# Minibinder side chains against a Bacillota adenosylcobinamide kinase

The starting design is a 76-residue helical minibinder that rests its second and third helices against adenosylcobinamide kinase from Bacillota.

Target sequence: MVLIIGGAYQGKTEAALEIAGKEPDRVMNRVHEWIRGRMEAGADQDEIRDELFAIAEHRKDMIFVADEIGCGIVPVDAFERKYRETAGRILCDLAKQADEVYRVVAGIPGKIKG

Starting binder sequence: SAYMDYFKEEIKKAKNKEELMKVILEVEDFFENLIKKGEEKMKKEGKSEKTIEEFKKILFEEQKELAKLIYKKMEQ

Modelled complex:
Amino acid sequence: MVLIIGGAYQGKTEAALEIAGKEPDRVMNRVHEWIRGRMEAGADQDEIRDELFAIAEHRKDMIFVADEIGCGIVPVDAFERKYRETAGRILCDLAKQADEVYRVVAGIPGKIKG
Amino acid sequence: SAYMDYFKEEIKKAKNKEELMKVILEVEDFFENLIKKGEEKMKKEGKSEKTIEEFKKILFEEQKELAKLIYKKMEQ
């Protein structure tokens, strides 16, 4: 599968759709927000990772899109600190499994793995 | 501007993909902070959303120029 990362509002969704071409259903957008939603629903890191990797296993050509988590100011709120750690760990695991990783900066995709 | 000249020089100095990755990360951090601080200041000054978005667009285009240079060099 492919992983696309970068800062918020960097044009990652547009880059993902260009890679997907005629197959836009390959794109799972806003994976970092999906992770947050699962945490808010009470799921732990292992449950969230397993669910996400099950999607990747079911469809090998998935394109996952996520904001890079863990840059900038460390949050003072305990949930936000846990979210930062959880999302960062899961996205790191995705990057290790991905065939290709792109970092999008100002709308420009750069392949950093593959 | 001075920061564009600085980053263009850092791109020229970079010897390999690892050093170029450090430059792109520095570019992202710099522009994120510049946009955040500028937006906060403009909101306190009562600037319109349109004015703020125009400011962000200018910085986005500068960041885009640097990203193009970095990623093109990574492909060499």

On binder helix 2, Lys17 and Met21 lie against target Ile112, while Ile24 and Glu28 meet target Val105. Glu28 also forms a salt bridge with target Arg103, close to the like-charged target Glu68.

On binder helix 3, Phe60, Gln63, Lys64, Ala67 and Lys68 together cover target Val105, Ala106 and Ile108, and Gln63 hydrogen bonds to target Gln10. Binder Tyr71 lies over target Ile108, Pro109 and Gly110 and hydrogen bonds to the backbone of target Arg103.

Nothing here is measured in a lab: the structures are predicted, and each effect is judged from a computed score for the interface. Every round places replacements in the binder and compares the variant with the current lead, initially the starting design.

## The polar contacts and their neighbors

Round 1. What does Gln63 to Glu do?

Result: Predicted binding is essentially unchanged, and the starting design stays in place. Glu63 still rests on target Val105 and Ala106 but drops the hydrogen bond to target Gln10. That bond therefore seems to contribute little in this setting.

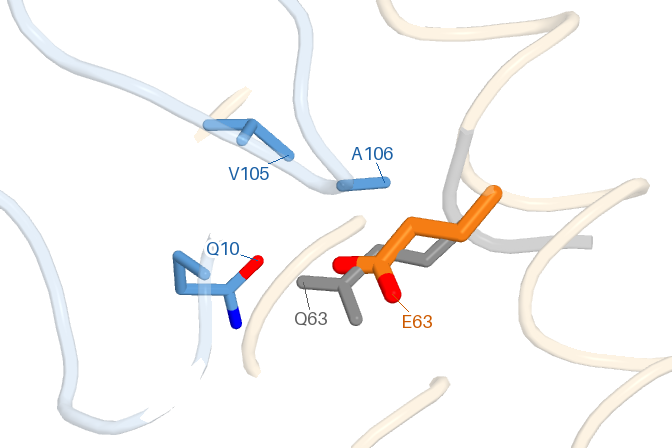
Gln63 to Glu beside target Gln10, Val105 and Ala106, with the old side chain gray, the new one orange and target residues blue. Throughout, dashed lines are the polar contacts of just the one model drawn; some don't hold up in repeat predictions, and the text doesn't count them.

Round 2. How does the binder respond to Leu25 to Ala with Glu28 to Gln?

Result: It is predicted to bind far worse, and no reliable pose emerges. Leu25 only grazes target Arg103, whereas Glu28 pairs with its charge. Neutral Gln cannot form that salt bridge, a plausible cause, though the two replacements are not separated.

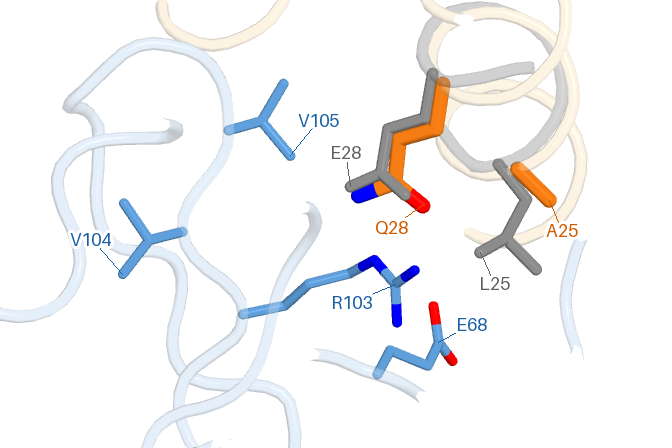
Glu28 to Gln and Leu25 to Ala, overlaid on the earlier pose near target Glu68, Arg103 and Val105.

Round 3. What follows from Ile24 to Trp and Phe60 to Tyr?

Result: The predicted effect is strongly negative. The original side chains touch target Val105 and Ala106, respectively, but the variant cannot be placed with confidence. Trp may be too bulky at position 24, although the added hydroxyl at position 60 could also matter.

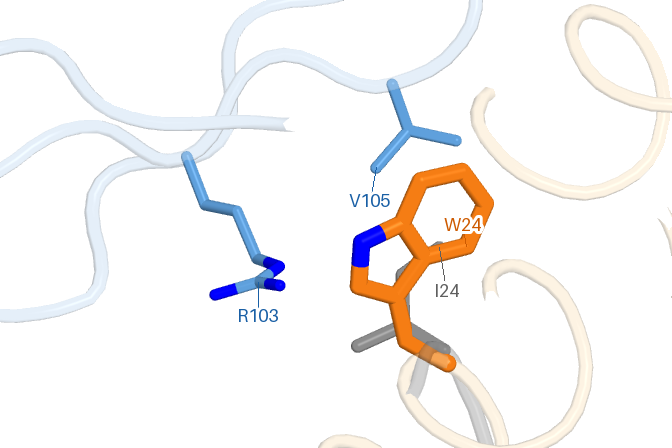
Ile24 to Trp, overlaid on the earlier pose beside target Arg103 and Val105.

Round 4. What happens with Glu28 to Leu alone?

Result: The variant ranks far worse and has no dependable pose. Leu could in principle pack against target Val105, and it removes the like-charge pairing with target Glu68, but it cannot form a salt bridge with target Arg103. This single replacement suggests that the bridge is worth more than either benefit.

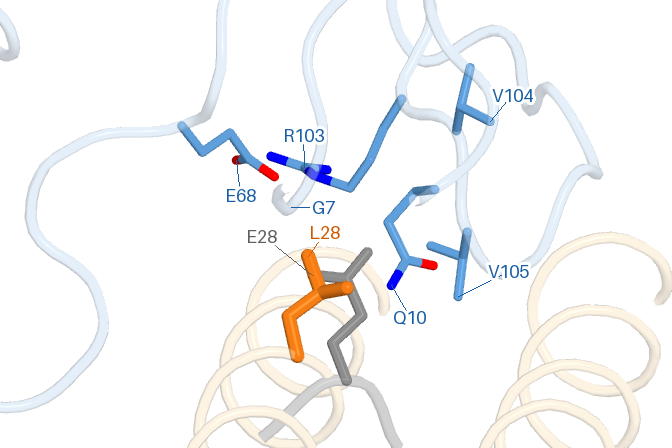
Glu28 to Leu among target Gln10, Glu68, Arg103 and Val105.

## Helix 3 and the target surface from Val105 to Gly110

Round 5. How do Lys64 to Phe and Tyr71 to Trp fare together?

Result: Predicted binding is much weaker, and the binder's placement becomes uncertain. Lys64 lies along target Ala106 and Ile108, and Tyr71 covers target Ile108 through Gly110. A rigid ring in place of flexible Lys, or a wider ring at position 71, may fit this surface poorly.

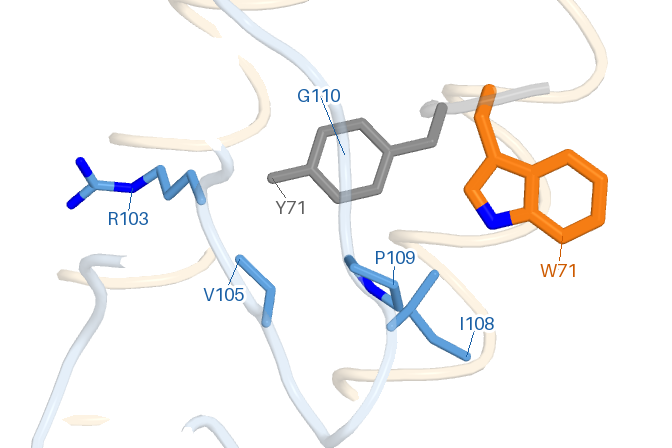
Tyr71 to Trp, overlaid on the earlier pose near target Arg103, Ile108, Pro109 and Gly110.

Round 6. What comes of Ile24 to Trp with Lys68 to Pro?

Result: This pair is far inferior by the score and yields no trustworthy pose. Ile24 normally meets target Val105, and Lys68 meets target Ile108. Proline lacks the backbone NH that a helix needs, so it may distort helix 3, while Trp24 remains a suspect from round 3.

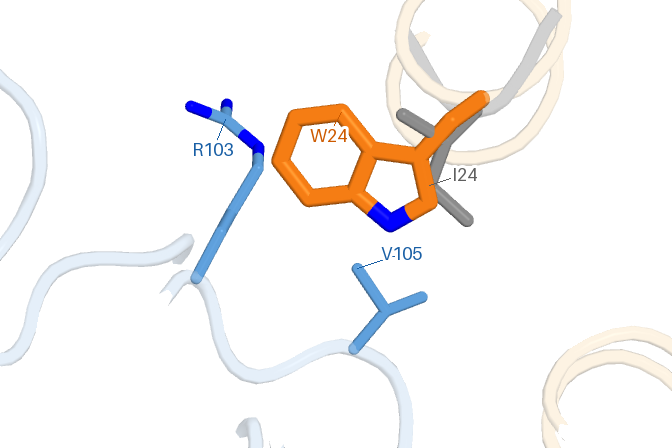
Ile24 to Trp, superimposed on the earlier pose next to target Arg103 and Val105.

Round 7. What is the effect of Phe60 to Trp with Tyr71 to Phe?

Result: Predicted binding is much stronger, and this variant becomes the current lead. Trp60 keeps the contact with target Ala106 and also reaches target Gln10. Phe71 gives up the hydrogen bond to the target backbone but adds target Val105 to its contacts with Ile108, Pro109 and Gly110. Elsewhere, binder Ile24 slips away from Val105. Broader aromatic packing may explain the gain, which belongs to the pair.

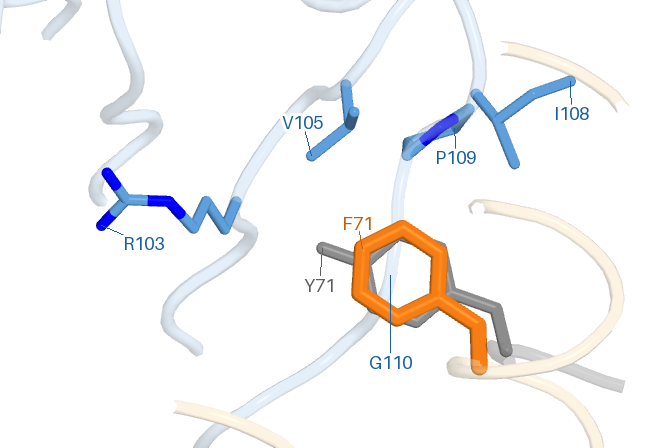
Tyr71 to Phe against target Arg103, Val105, Ile108, Pro109 and Gly110.

Round 8. Where do Glu28 to Ala and Ala67 to Gly leave the design?

Result: It ranks far worse than the current lead, with no convincing pose. Ala28 cannot bridge to target Arg103. Gly67 removes the methyl group that sits against target Val105 and Ile108, and glycine also tends to loosen helices. Either loss could matter.

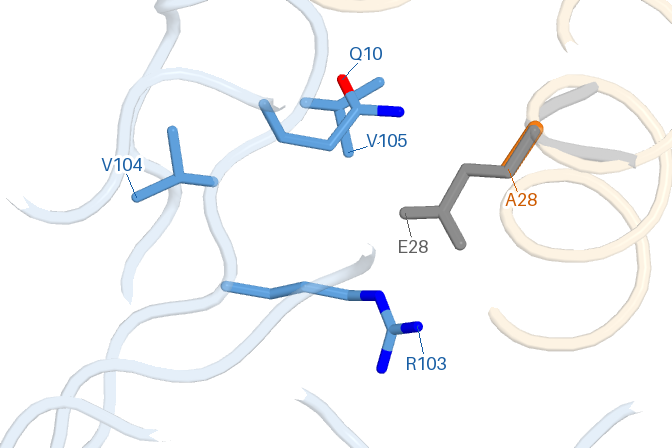
Glu28 to Ala, overlaid on the earlier pose near target Gln10, Arg103 and Val105.

Round 9. What about Glu28 to Ala with Ala67 to Ser?

Result: The predicted effect is strongly negative, and the pose is again unresolved. Ser is small but brings a hydroxyl to the nonpolar target Val105 and Ile108. Since rounds 8 and 9 both remove the Glu28 salt bridge, neither shows what Gly or Ser would do alone.

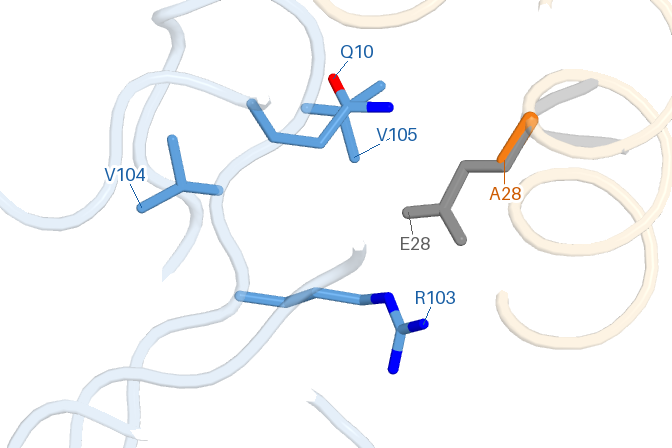
Glu28 to Ala, superimposed on the earlier pose beside target Arg103 and Val105.

Round 10. What does Phe71 to Asn change?

Result: The binder is predicted to bind far worse and no longer settles into a clear position. Phe71 spans target Val105, Ile108, Pro109 and Gly110. A short, polar amide probably cannot cover this largely nonpolar patch as a flat ring does.

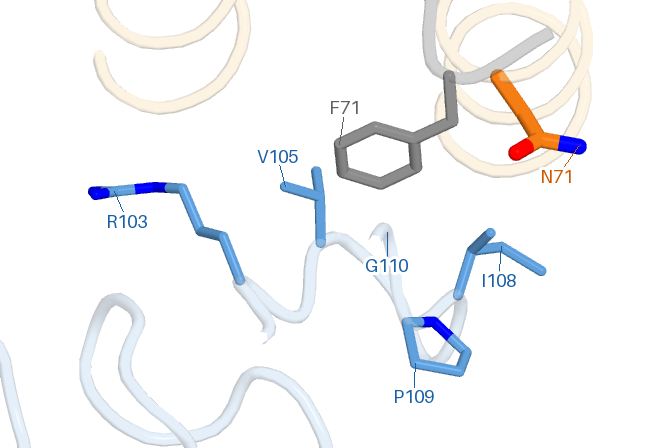
Phe71 to Asn, overlaid on the earlier pose near target Val105, Ile108, Pro109 and Gly110.

## The middle of helix 3 and the interface margins

Round 11. How does Lys64 to Ala compare?

Result: It ranks better and is carried forward in the current lead. Ala64 touches target Ile108 just as Lys does, while binder Lys17 loses its contact with target Ile112. These contacts do not explain the gain, but they suggest that position 64 can reach Ile108 without a long side chain.

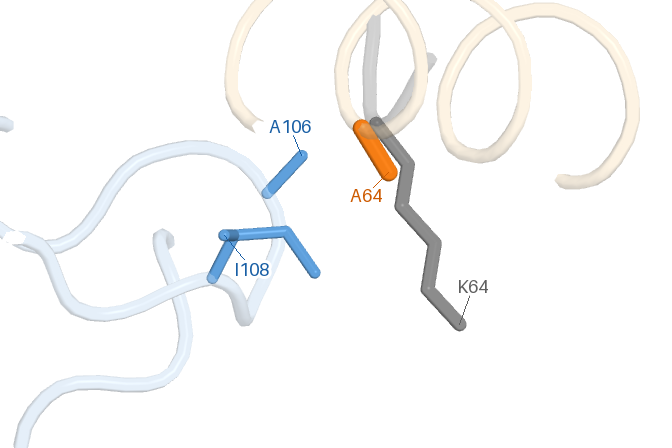
Lys64 to Ala beside target Ala106 and Ile108.

Round 12. What happens with Ala2 to Gly and Leu34 to Lys?

Result: The variant ranks about level with the current lead, and neither replacement is kept. Position 2 on helix 1 and position 34 on helix 2 make no lasting target contact before or after, which fits the neutral outcome.

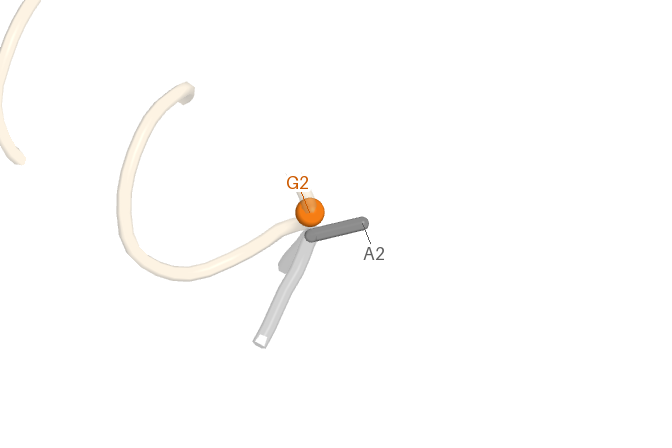
Ala2 to Gly, with no target residue close enough to be drawn.

Round 13. What is the effect of Ala67 to Met?

Result: Predicted binding is much weaker, and no credible pose remains. Ala67 sits directly against target Val105 and Ile108. Met is also nonpolar, so size is the likely problem: its longer side chain may hold helix 3 away from the target.

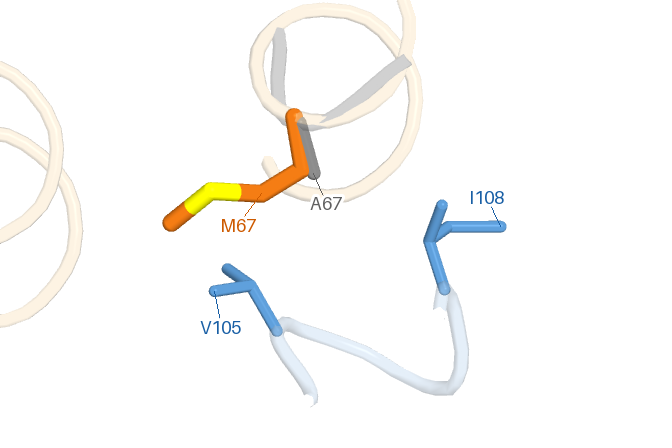
Ala67 to Met, overlaid on the earlier pose against target Val105 and Ile108.

Round 14. How do Ile24 to His and Leu25 to Glu fare?

Result: The pair is far inferior by the score, leaving the pose in doubt. Ile24 now only brushes target Arg103 and Val105, and Leu25 brushes target Glu68 and Arg103. Even so, a polar ring near Val105 or another negative charge near Glu68 could be costly.

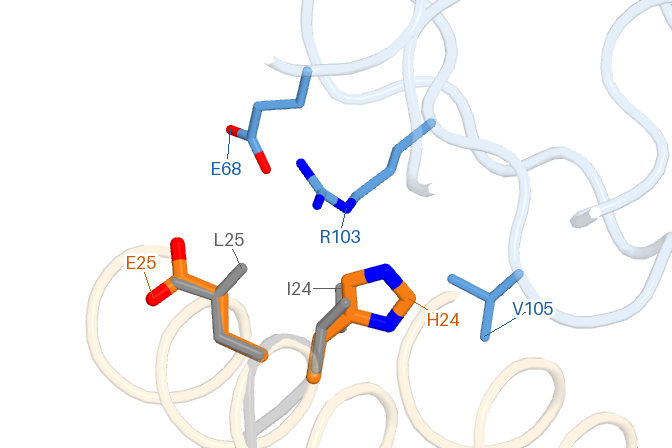
Ile24 to His and Leu25 to Glu, overlaid on the earlier pose near target Glu68, Arg103 and Val105.

Round 15. What follows from Met21 to Trp with Ala67 to Trp?

Result: The predicted effect is strongly negative, and the binder finds no reliable placement. Met21 rests on target Ile112, and Ala67 on target Val105 and Ile108. Given round 13, crowding at position 67 could be enough, so little can be concluded about Trp21.

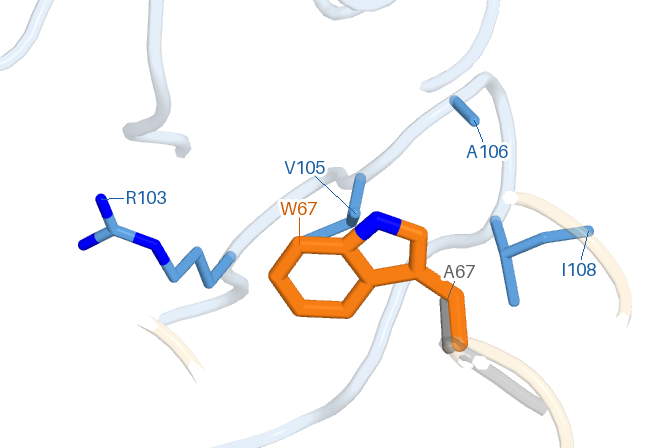
Ala67 to Trp, overlaid on the earlier pose near target Val105, Ala106 and Ile108.

## The two helices around target Arg103 and Val105

Round 16. What comes of Ile24 to Leu, Ile35 to Thr, Gln63 to Lys and Ala64 to Lys?

Result: This variant is predicted to bind better and becomes the current lead, with all four replacements. Leu24 packs against target Val105, which Ile only skims. Lys63 keeps the contacts with target Val105 and Ala106 and restores a hydrogen bond to target Gln10. Lys64 touches target Ile108 as Ala does, and Thr35, like Ile, makes no steady contact. Elsewhere, binder Met21 gains target Arg103, and binder Ala67 loses Ile108.

The new contacts at positions 24 and 63 are plausible contributors, but neither is isolated. The return of Lys64 shows that Ala is not required there.

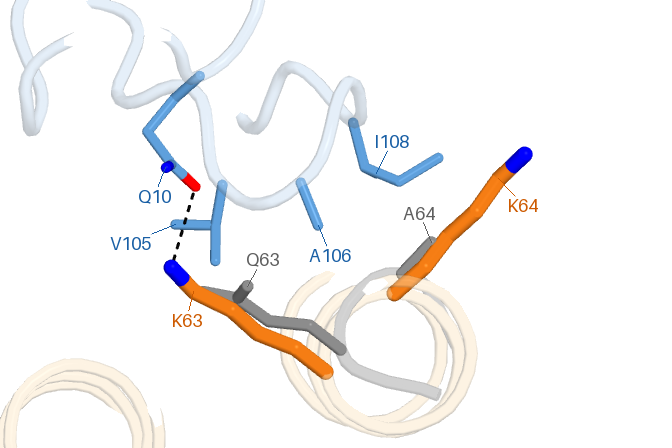
Gln63 to Lys and Ala64 to Lys beside target Gln10, Val105, Ala106 and Ile108.

Round 17. How does the design respond to Leu24 to Arg, Lys64 to Arg, Ala67 to Met and Phe71 to Leu?

Result: It ranks far worse and cannot be positioned with confidence. Positions 24, 67 and 71 all meet target Val105, and position 64 meets target Ile108. Met67 alone has a similar effect in round 13, though charge at position 24 or loss of the ring at 71 may add to it.

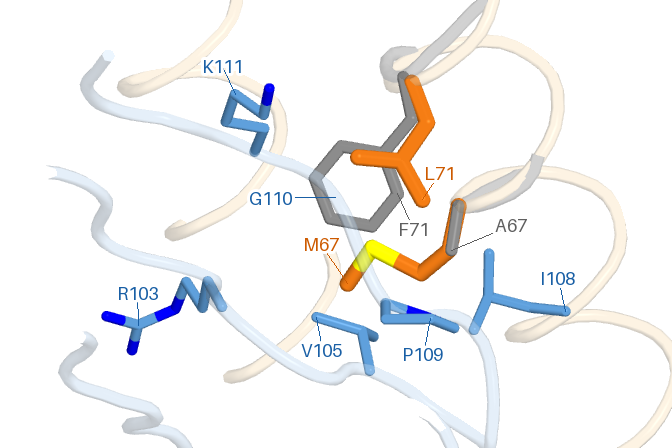
Phe71 to Leu and Ala67 to Met, overlaid on the earlier pose near target Val105, Ile108, Pro109 and Gly110.

Round 18. What do Ala2 to Gly and Leu25 to Tyr do?

Result: Predicted binding stays about the same, so the current lead is retained. Position 2 still has no steady target contact. Tyr25 lies against target Arg103 more fully than Leu, while binder Met21 shifts from Arg103 to target Ile112. One contact may simply substitute for another.

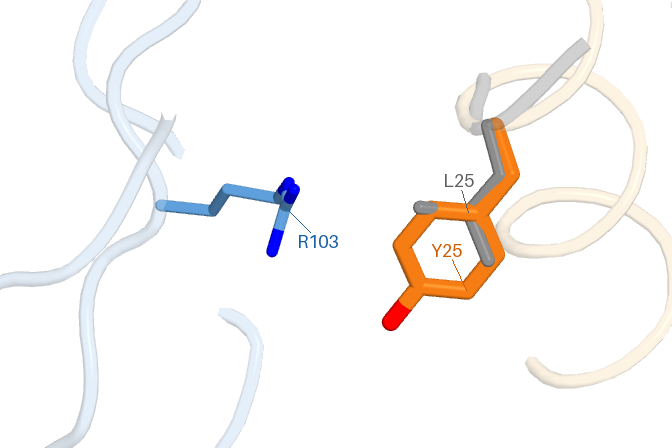
Leu25 to Tyr beside target Arg103.

Round 19. What happens with Met21 to Arg, Glu28 to Ile, Lys64 to Phe and Ala67 to Leu?

Result: The variant is predicted to bind far worse, with no dependable pose. Arg21 puts positive charge where Met touches target Arg103, and Ile28 removes the salt bridge to that residue. Phe64 and Leu67 add bulk near target Ile108 and Val105. The changes at positions 28 and 67 echo rounds 4 and 13, but the causes cannot be separated.

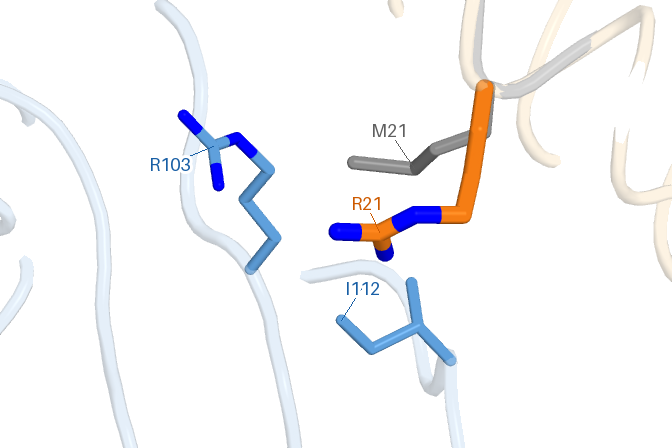
Met21 to Arg, overlaid on the earlier pose near target Arg103 and Ile112.

## What this target wants from a binder

The best design is the one from round 16. It ranks far better than the start and has a confidently predicted interface, carrying Ile24 to Leu, Ile35 to Thr, Phe60 to Trp, Gln63 to Lys and Tyr71 to Phe.

Final binder sequence: SAYMDYFKEEIKKAKNKEELMKVLLEVEDFFENLTKKGEEKMKKEGKSEKTIEEFKKILWEEKKELAKLIFKKMEQ

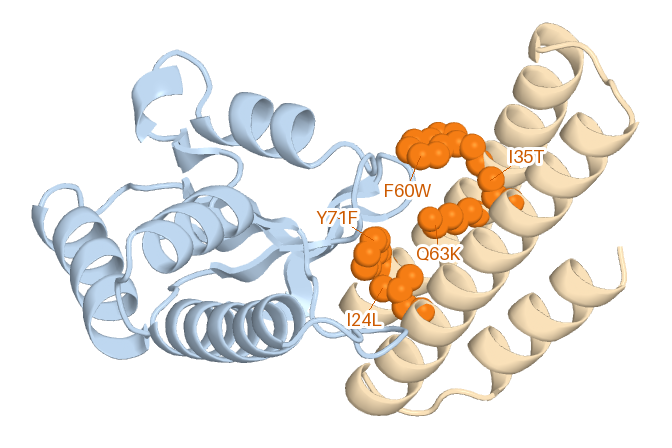
The whole final complex, with the target pale blue, the binder pale orange and side chains that differ from the start shown as orange spheres.

The predictions favor close, mostly nonpolar packing on the target's strand residues Val105, Ile108 and Pro109, beside a salt bridge to target Arg103. The clearest preferences come from single replacements: Glu at binder position 28 for that bridge, small Ala at 67 against Val105, and an aromatic ring at 71, with Phe spanning Val105 and Ile108 through Gly110.

Other preferences rest on combined changes. Binder Trp60 reaches the target loop residues Tyr9, Gln10 and Ala106, Lys63 hydrogen bonds to Gln10 while covering Val105 and Ala106, and Leu24 supplies a medium-sized aliphatic contact with Val105. Binder Met21 rests on target Arg103, and Lys64 and Lys68 flank target Ile108, with Ala also suiting position 64.

The predictions argue against removing the charge at binder position 28, enlarging position 67 or putting a small polar residue at 71. Less directly, they also discourage bulky or polar side chains at 24 and proline within helix 3.